Target, a pullulanase sequence from Bacillales (possibly a single domain): MLTVKSYIVGQIKDPFGIISGKRYEFMVHLDIAEDDELFVDGGVSARTIVKVEDDVTSIVSYDLLGTATHQLLEFDLEEDEEAELLQFCKENLPKE

Starting binder, a nanobody (VHH) of 112 residues: EVQLVESGGGLVQAGGSLRLSCVASGINVRNHHMAWYRQPPGNERDWVATIFVEETFYADSVKGRFTVSRDNAKNTLYLQMNSLEPEDTATYYCWDGMDRIWGQGTLVTVSS

The predicted pose of the binder on its target:
């Protein structure tokens, strides 16, 4: 179960109209317990690229990063955790 | 387009203080993953401090001496540096992690 501490989101610009649909970059700072395998001093965030096309929202890709130093972490989310990340992103897409 | 402009660097005696500023344009600093890095002469760029929403993080070498903050009304990121040491001599860079953009840097020289 993922617990989100805070997040940032922005829409990815496509000035040439090459990308189908709209894409967003989320930076999701996770609240990870110290006894969890994912725990890292300086925090863990998921940089998540989300696509919205024809009212369908999906994850294009994600990376787990240290929040403090932005270093790539060599862990992956479990399938249920990735589904929770997607649901969080769906619920928090910028309005307008 | 995103631009970051640092200022406030200079020459200071050991034990002194400086406050660096990073004025942003094209973004709102409140909504971005922002950090300070530094590059000592002849060395690689090292992480100094990070601000993510309401949380701050510091490298061990600066913890207790440096404070990162921001002023959303001025769209400006700050680094307050106290109890400066010669080892803090470096060019200091503002960094926007969402856009992966660096500022031009501001030089801090700490003399003994």
């Amino acid at each position: 179960m993922l617990t989100v501490k805070s997040y940032i989101v922005g829409q990815i610009k496509d000035p040439f109209g090459i990308i189908s649909g709209k894409r967003y970059e989320f930076m999701v700072h996770l609240d990870i317990a110290e006894d969890d395998e994912l725990f890292v001093d300086g925090g863990v965030s998921a940089r998540t690229i989300v696509k919205v096309e024809d009212d369908v929202t999906s994850i294009v890709s994600y990376d787990l990063l240290g929040t403090a130093t932005h270093q790539l972490l060599e862990f992956d989310l479990e399938e249920d955790e990735e589904a929770e990340l997607l649901q969080f992103c769906k619920e928090n897409l910028p309005k307008e | 387009e995103v631009q970051l402009v640092e200022s406030g660097g200079g020459l200071v005696q050991a034990g002194g203080s400086l406050r660096l500023s990073c004025v942003a344009s094209g973004i709102n600093v409140r909504n971005h993953h922002m950090a300070w890095y530094r590059q000592p002469p002849g060395n690689e760029r090292d992480w100094v401090a990070t601000i993510f929403v309401e949380e701050t993080f510091y490298a061990d070498s600066v913890k207790g001496r440096f404070t990162v903050s921001r002023d959303n009304a001025k769209n400006t990121l700050y680094l307050q540096m106290n109890s400066l040491e010669p080892e803090d001599t470096a060019t200091y860079y503002c960094w926007d992690g969402m856009d992966r953009i660096w500022g031009q840097g501001t030089l801090v020289t700490v003399s003994s």

The site is a patch of target strands, including K5 to G10, E25, M27, H29 and R47, bordered by loop residues G42 and T67 to A68 and by neighbouring T69 and H70. The binder meets it with all three CDRs and framework residue W47. Numbering is sequential along each chain and follows no antibody scheme.

Every structure and binding effect here comes from computation, with nothing measured. Each design is compared with the parent sequence, meaning the best one so far.

## Design 1: F57I/G97F

Swapping F57I in CDR2 and G97F in CDR3 is expected to give a weaker binder. In the parent, F57 rests against target G42, T67 and A68, while G97 makes no steady contact. The variant cannot be placed reliably on the target. Losing a flat ring or adding bulk at a glycine could each be responsible.

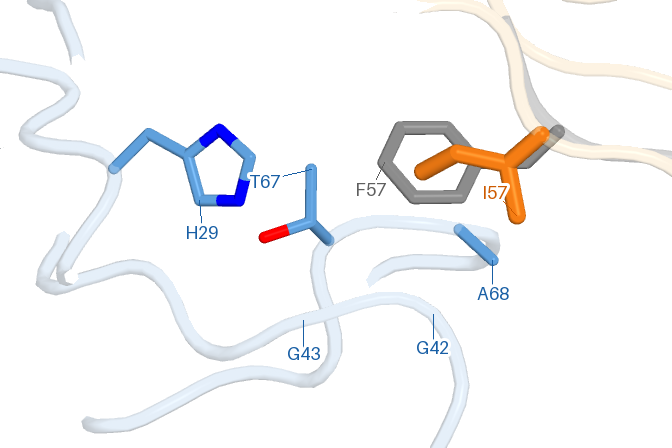
F57I beside target G42, T67 and A68, with the old side chain gray, the new one orange and target residues blue. Here and below, any dashes link polar atoms that lie close in one sampled model; the text follows the consensus of the predictions, so the two can differ.

## Design 2: H33Y

With H33Y in CDR1, predicted affinity is higher. The histidine hydrogen bonds to the backbone of target T67 and lies against target H70. Tyrosine keeps both interactions, reaches target M27 and adds a hydrogen bond to H70. Its longer aromatic side chain seems to bridge the gap between methionine and histidine while still offering a polar group. This becomes the parent sequence.

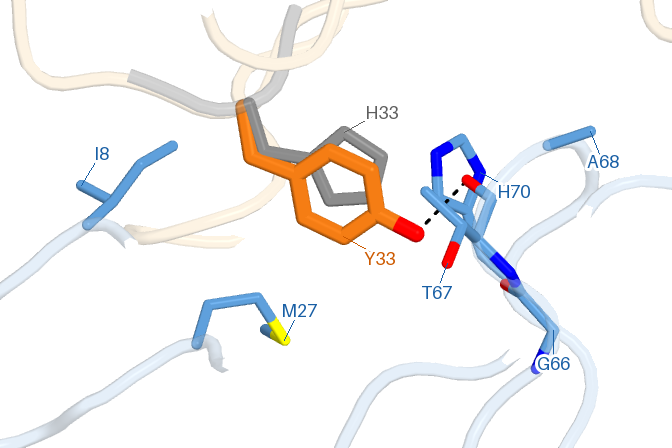
H33Y among target M27, T67 and H70.

## Design 3: F57P

F57P is expected to hurt badly. The CDR2 ring that covers target G42, T67 and A68 is gone, and no dependable binding arrangement emerges. Proline offers much less surface, restricts the backbone and lacks an amide hydrogen, so it may disturb the shape of CDR2 as well.

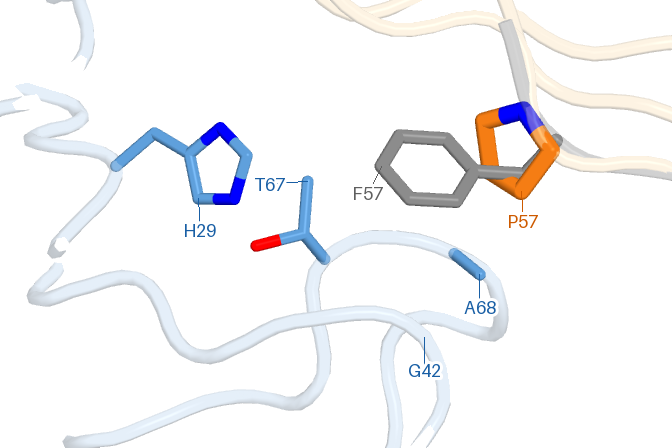
F57P laid onto the parent's pose, near target G42, T67 and A68.

## Design 4: A35L/M98F

The pair A35L/M98F is expected to make a stronger binder. In CDR1, A35 only grazes target H70, whereas leucine reaches target T69. In CDR3, M98 touches target I8, E25 and M27, and phenylalanine extends that footprint to V9 and G10. A broad ring plausibly suits this surface, since a target glycine leaves room to approach the strand closely.

Both swaps add contact, so the gain cannot be assigned to either alone. They join Y33 in the parent sequence.

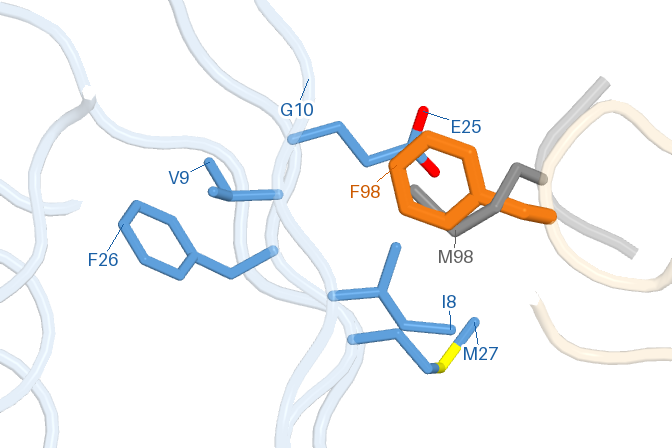
M98F against target I8, V9, G10, E25 and M27.

## Design 5: T50V/G97L

Predicted affinity falls sharply with T50V/G97L. Binder T50, in CDR2, touches target A68 and hydrogen bonds to its backbone, while G97 sits at the fringe of target M27 and H70. Valine has threonine's shape without its hydroxyl, and leucine demands space that glycine does not. Either could matter, but the modelled complex is too uncertain to show new contacts.

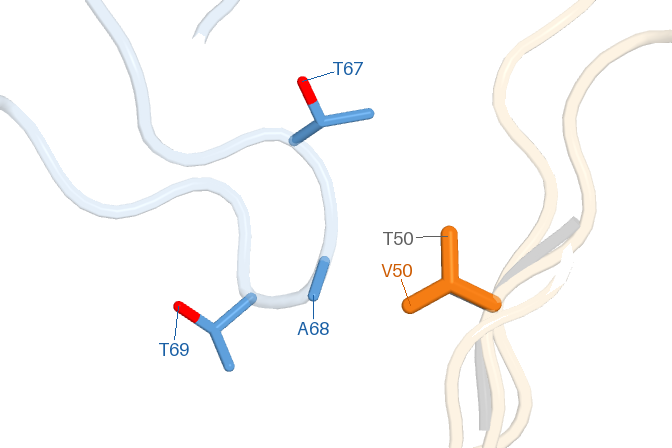
T50V laid onto the parent's pose, beside target T67, A68 and T69.

## Design 6: H32Y/Y33F

H32Y/Y33F, both in CDR1, is expected to be a much weaker binder. H32 only brushes target I8. Y33 does far more, contacting target M27, T67 and H70 and, in this parent, hydrogen bonding to H70 and the backbones of G66 and T67. Phenylalanine removes the hydroxyl available for such bonds, while tyrosine adds bulk next door. With no trustworthy placement for the variant, the two effects remain entangled.

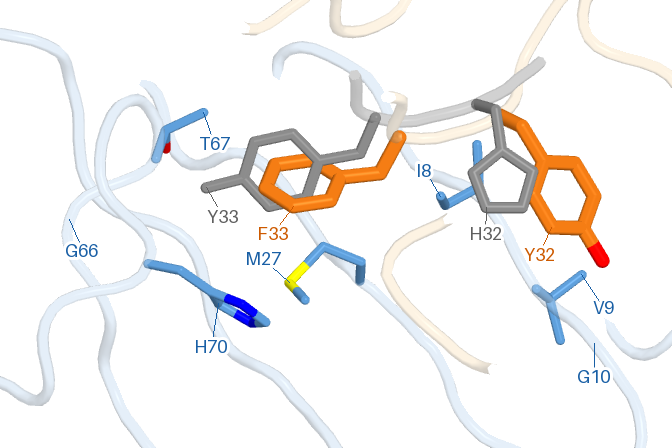
H32Y and Y33F near target I8, M27, G66, T67 and H70.

## Design 7: Y33H

Reverting with Y33H lowers predicted affinity. Histidine still touches target T67 and H70 and bonds to the T67 backbone, but it loses the M27 contact and the hydrogen bonds to G66 and H70. Binder F98 also slips off target M27. Tyrosine is thus favored in two backgrounds, probably because its reach helps cover that methionine.

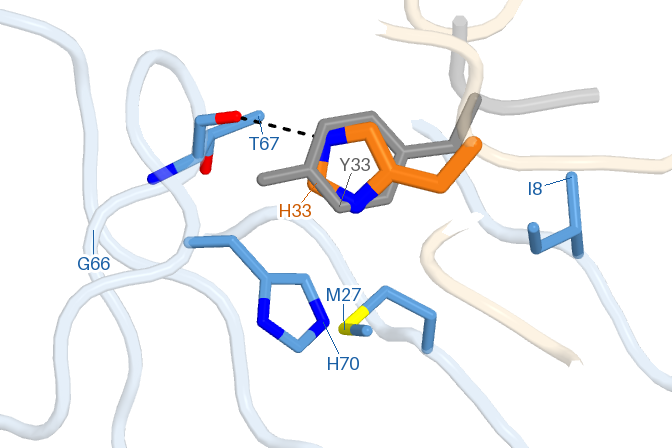
Y33H among target M27, G66, T67 and H70.

## Design 8: G97D

G97D is expected to weaken binding greatly. Where glycine skims target M27 and H70, aspartate touches H70 and hydrogen bonds to it, but also brings a negative charge close to target E25. Elsewhere, binder L35 loses target T69, W95 loses H70 and F98 loses I8. Repulsion and crowding likely cost more than the new bond returns.

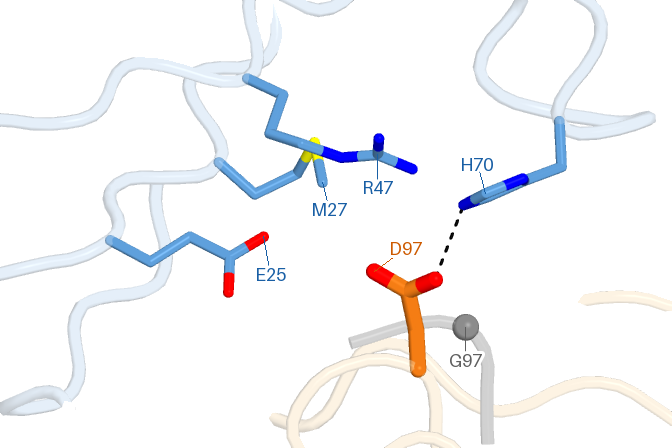
G97D with target E25, M27, R47 and H70.

## Design 9: H32S

H32S is expected to be a much stronger binder. Histidine and serine alike make only glancing contact with target I8, so direct contacts do not explain the gain. The changes appear elsewhere: the backbone of binder G97 now hydrogen bonds to target H70, and Y33 gives up its own bond to that residue. A smaller side chain at 32 may let CDR1 and CDR3 settle differently. S32 is carried into the parent sequence.

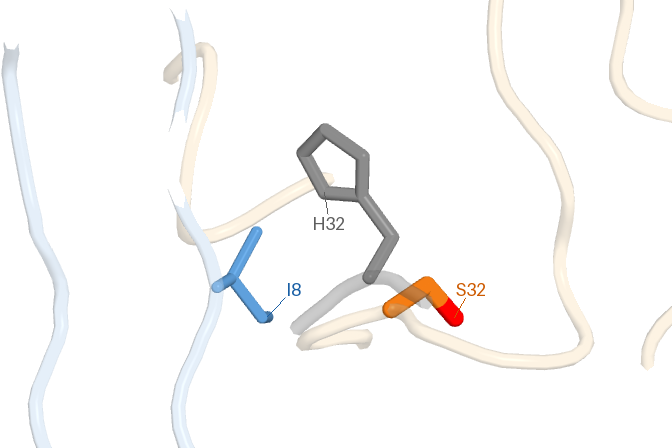
H32S next to target I8.

## Design 10: F57L

With F57L, predicted affinity is lower. Leucine keeps the contact with target A68 but no longer reaches G42 or T67. Binder Y37 gains a hydrogen bond to the backbone of target T69, apparently without making up the difference. Being hydrophobic seems insufficient here, where a flat ring can span two target loops.

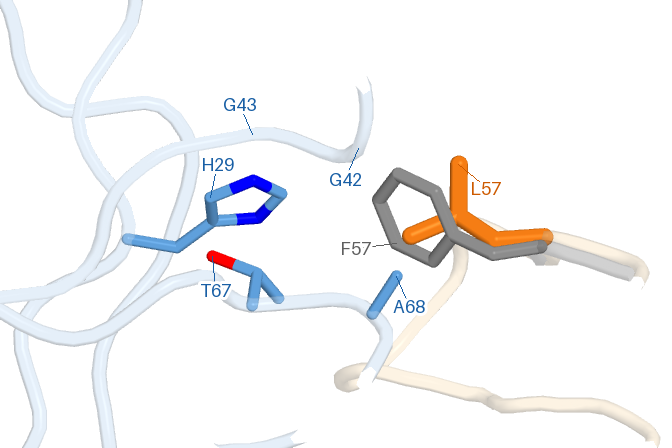
F57L beside target G42, T67 and A68.

## Design 11: F52L/F98N

The combination F52L/F98N is expected to hurt severely. F52, in CDR2, nestles among target S6, Y7, I8, M27, H29 and T67, and F98 covers the adjoining strand surface, also touching I8 and M27. The variant has no well-defined position on the target. Shrinking one ring and making the other residue small and polar probably strips the cover from this hydrophobic patch, though each swap's share is unknown.

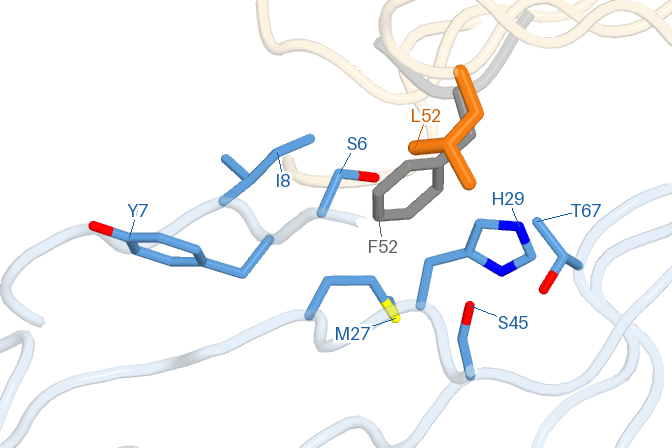
F52L laid onto the parent's pose, among target S6, Y7, I8, M27, H29 and T67.

## Design 12: Y33S/F57I

Y33S/F57I brings a large drop in predicted affinity. Both parent rings touch target T67, with Y33 extending to M27 and H70, and F57 to G42 and A68. Serine retains a hydroxyl but has little reach, and isoleucine lacks a flat face. Those losses could explain the result, although the variant's placement is too doubtful to confirm it.

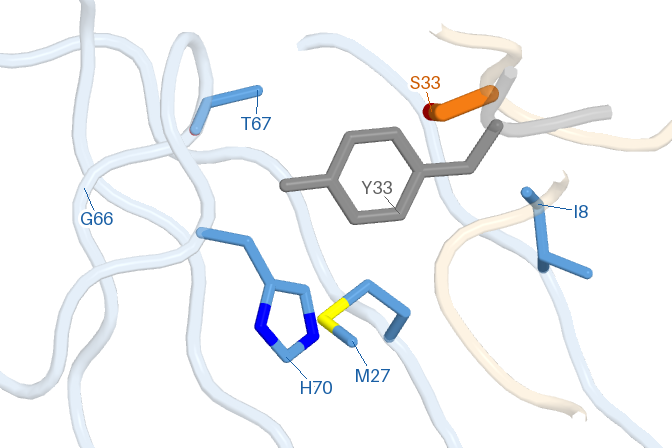
Y33S laid onto the parent's pose, near target M27, T67 and H70.

## Design 13: F57R

F57R is expected to bind far more weakly. A flexible, charged chain replaces the ring lying on target G42, T67 and A68, and no convincing complex results. These small, uncharged residues offer arginine no salt bridge. Together with proline and leucine, this suggests that the position depends on phenylalanine's breadth and shape.

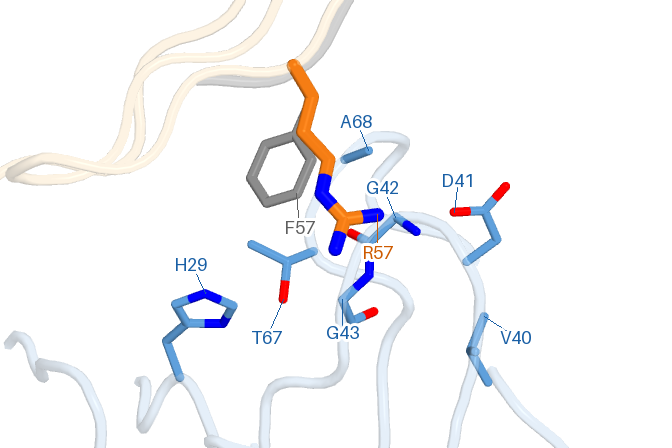
F57R laid onto the parent's pose, near target D41, G42, T67 and A68.

## Design 14: S32V/F98E

Predicted affinity is far lower for S32V/F98E. Valine, like serine, hardly meets target I8. Glutamate gives up the F98 contacts with target I8, V9, G10, E25 and M27, and sets its negative charge near E25.

The surroundings shift too. Binder R100 loses its salt bridge to target E25 and moves away from the like charge of target R47. New hydrogen bonds join binder Y37 to the target T69 backbone, and the binder G97 backbone to R47. Glutamate is the likelier cause of the loss, but valine is not tested alone.

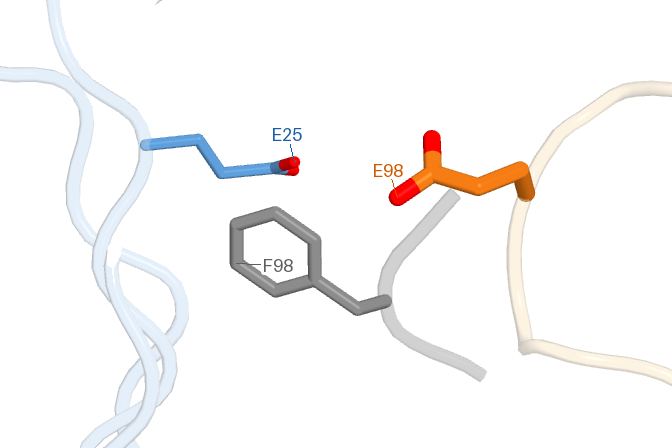
F98E near target E25, with the parent laid onto the variant's pose.

## Design 15: F52Y

F52Y is expected to hurt greatly. Tyrosine still contacts target I8, M27, H29 and T67 and adds hydrogen bonds to the backbones of M27 and H29, but it loses S6 and Y7. The pocket may fit phenylalanine so closely that an extra hydroxyl displaces the ring. Burying a polar group also costs its bonds to water, so new hydrogen bonds need not be a net gain.

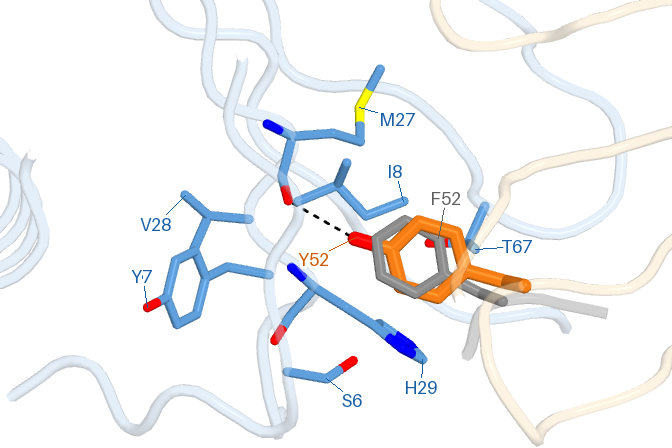
F52Y among target S6, Y7, I8, M27, H29 and T67.

## Design 16: T50M

A much weaker binder is expected from T50M. Threonine's contact and hydrogen bond with target A68 disappear, and the nanobody is modelled in a different position, with methionine against target I18 and I19. The original arrangement probably needs a short, hydrogen-bonding residue here, which would also fit the result for the valine-containing design.

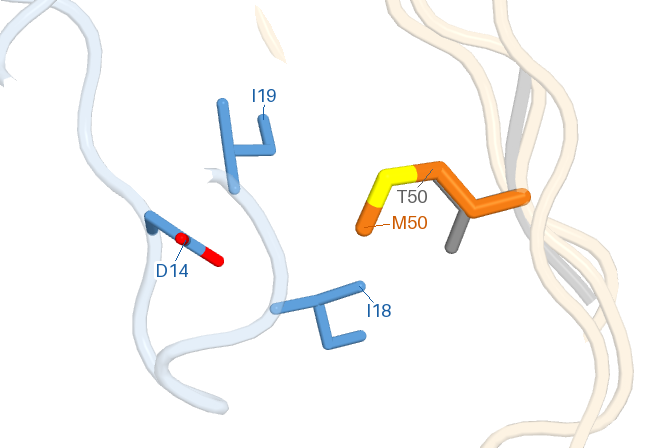
T50M near target I18 and I19, with the parent laid onto the variant's pose.

## Design 17: G97R

G97R reduces predicted affinity steeply. In the parent, the glycine backbone hydrogen bonds to target H70. Arginine also bonds to H70 and leans against it, but puts positive charge near target R47, and binder L35 again loses target T69. With target E25 and R47 both nearby, either charge finds a repelling neighbour. Every design with a side chain here fares worse, which suggests that space is tight as well.

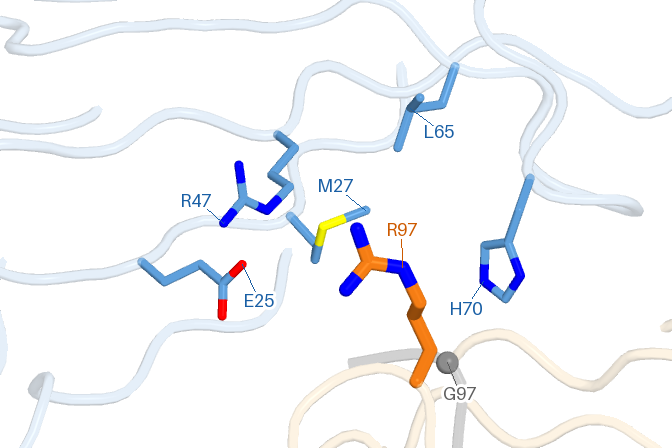
G97R with target E25, M27, R47 and H70.

## The final sequence and the target's preferences

The best design overall is design 9, which carries H32S/H33Y/A35L/M98F. It has a confidently modelled interface and is expected to be a much stronger binder than the starting nanobody.

Final sequence: EVQLVESGGGLVQAGGSLRLSCVASGINVRNSYMLWYRQPPGNERDWVATIFVEETFYADSVKGRFTVSRDNAKNTLYLQMNSLEPEDTATYYCWDGFDRIWGQGTLVTVSS

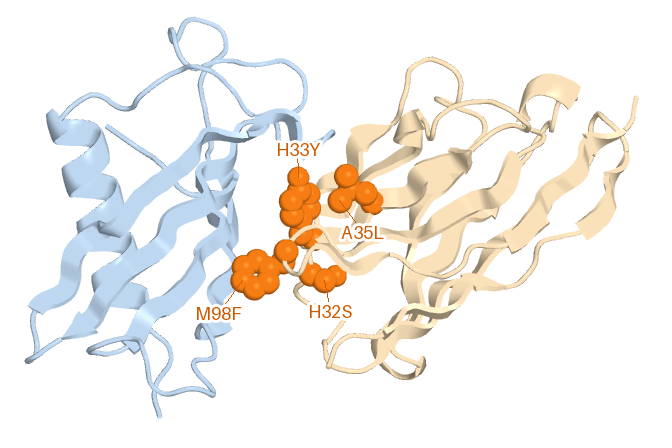
The whole final complex, with the target pale blue, the binder pale orange and side chains that differ from the start as orange spheres.

The predictions favor an aromatic cover over target I8, M27 and the loop around T67. On the binder, that means phenylalanine at 52 among the strand residues, phenylalanine at 57 across G42, T67 and A68, and tyrosine at 33 linking M27, T67 and H70. Phenylalanine at 98 and leucine at 35 extend the cover, though they are supported as a pair.

Small residues appear just as valuable: serine at 32, threonine at 50 bonding to the target A68 backbone, and glycine at 97 beside target H70. Binder W47, V53 and W95 add further contact, while E55 and R100 form salt bridges with target K5 and E25, respectively. These last five positions are never varied, so their importance is inferred from structure alone.

The predictions argue against trading the rings for smaller or charged residues, adding a hydroxyl at 52, lengthening 50, or placing charge at 97 between target E25 and R47. They favor a close fit over extra hydrogen bonds that disturb the surrounding contacts.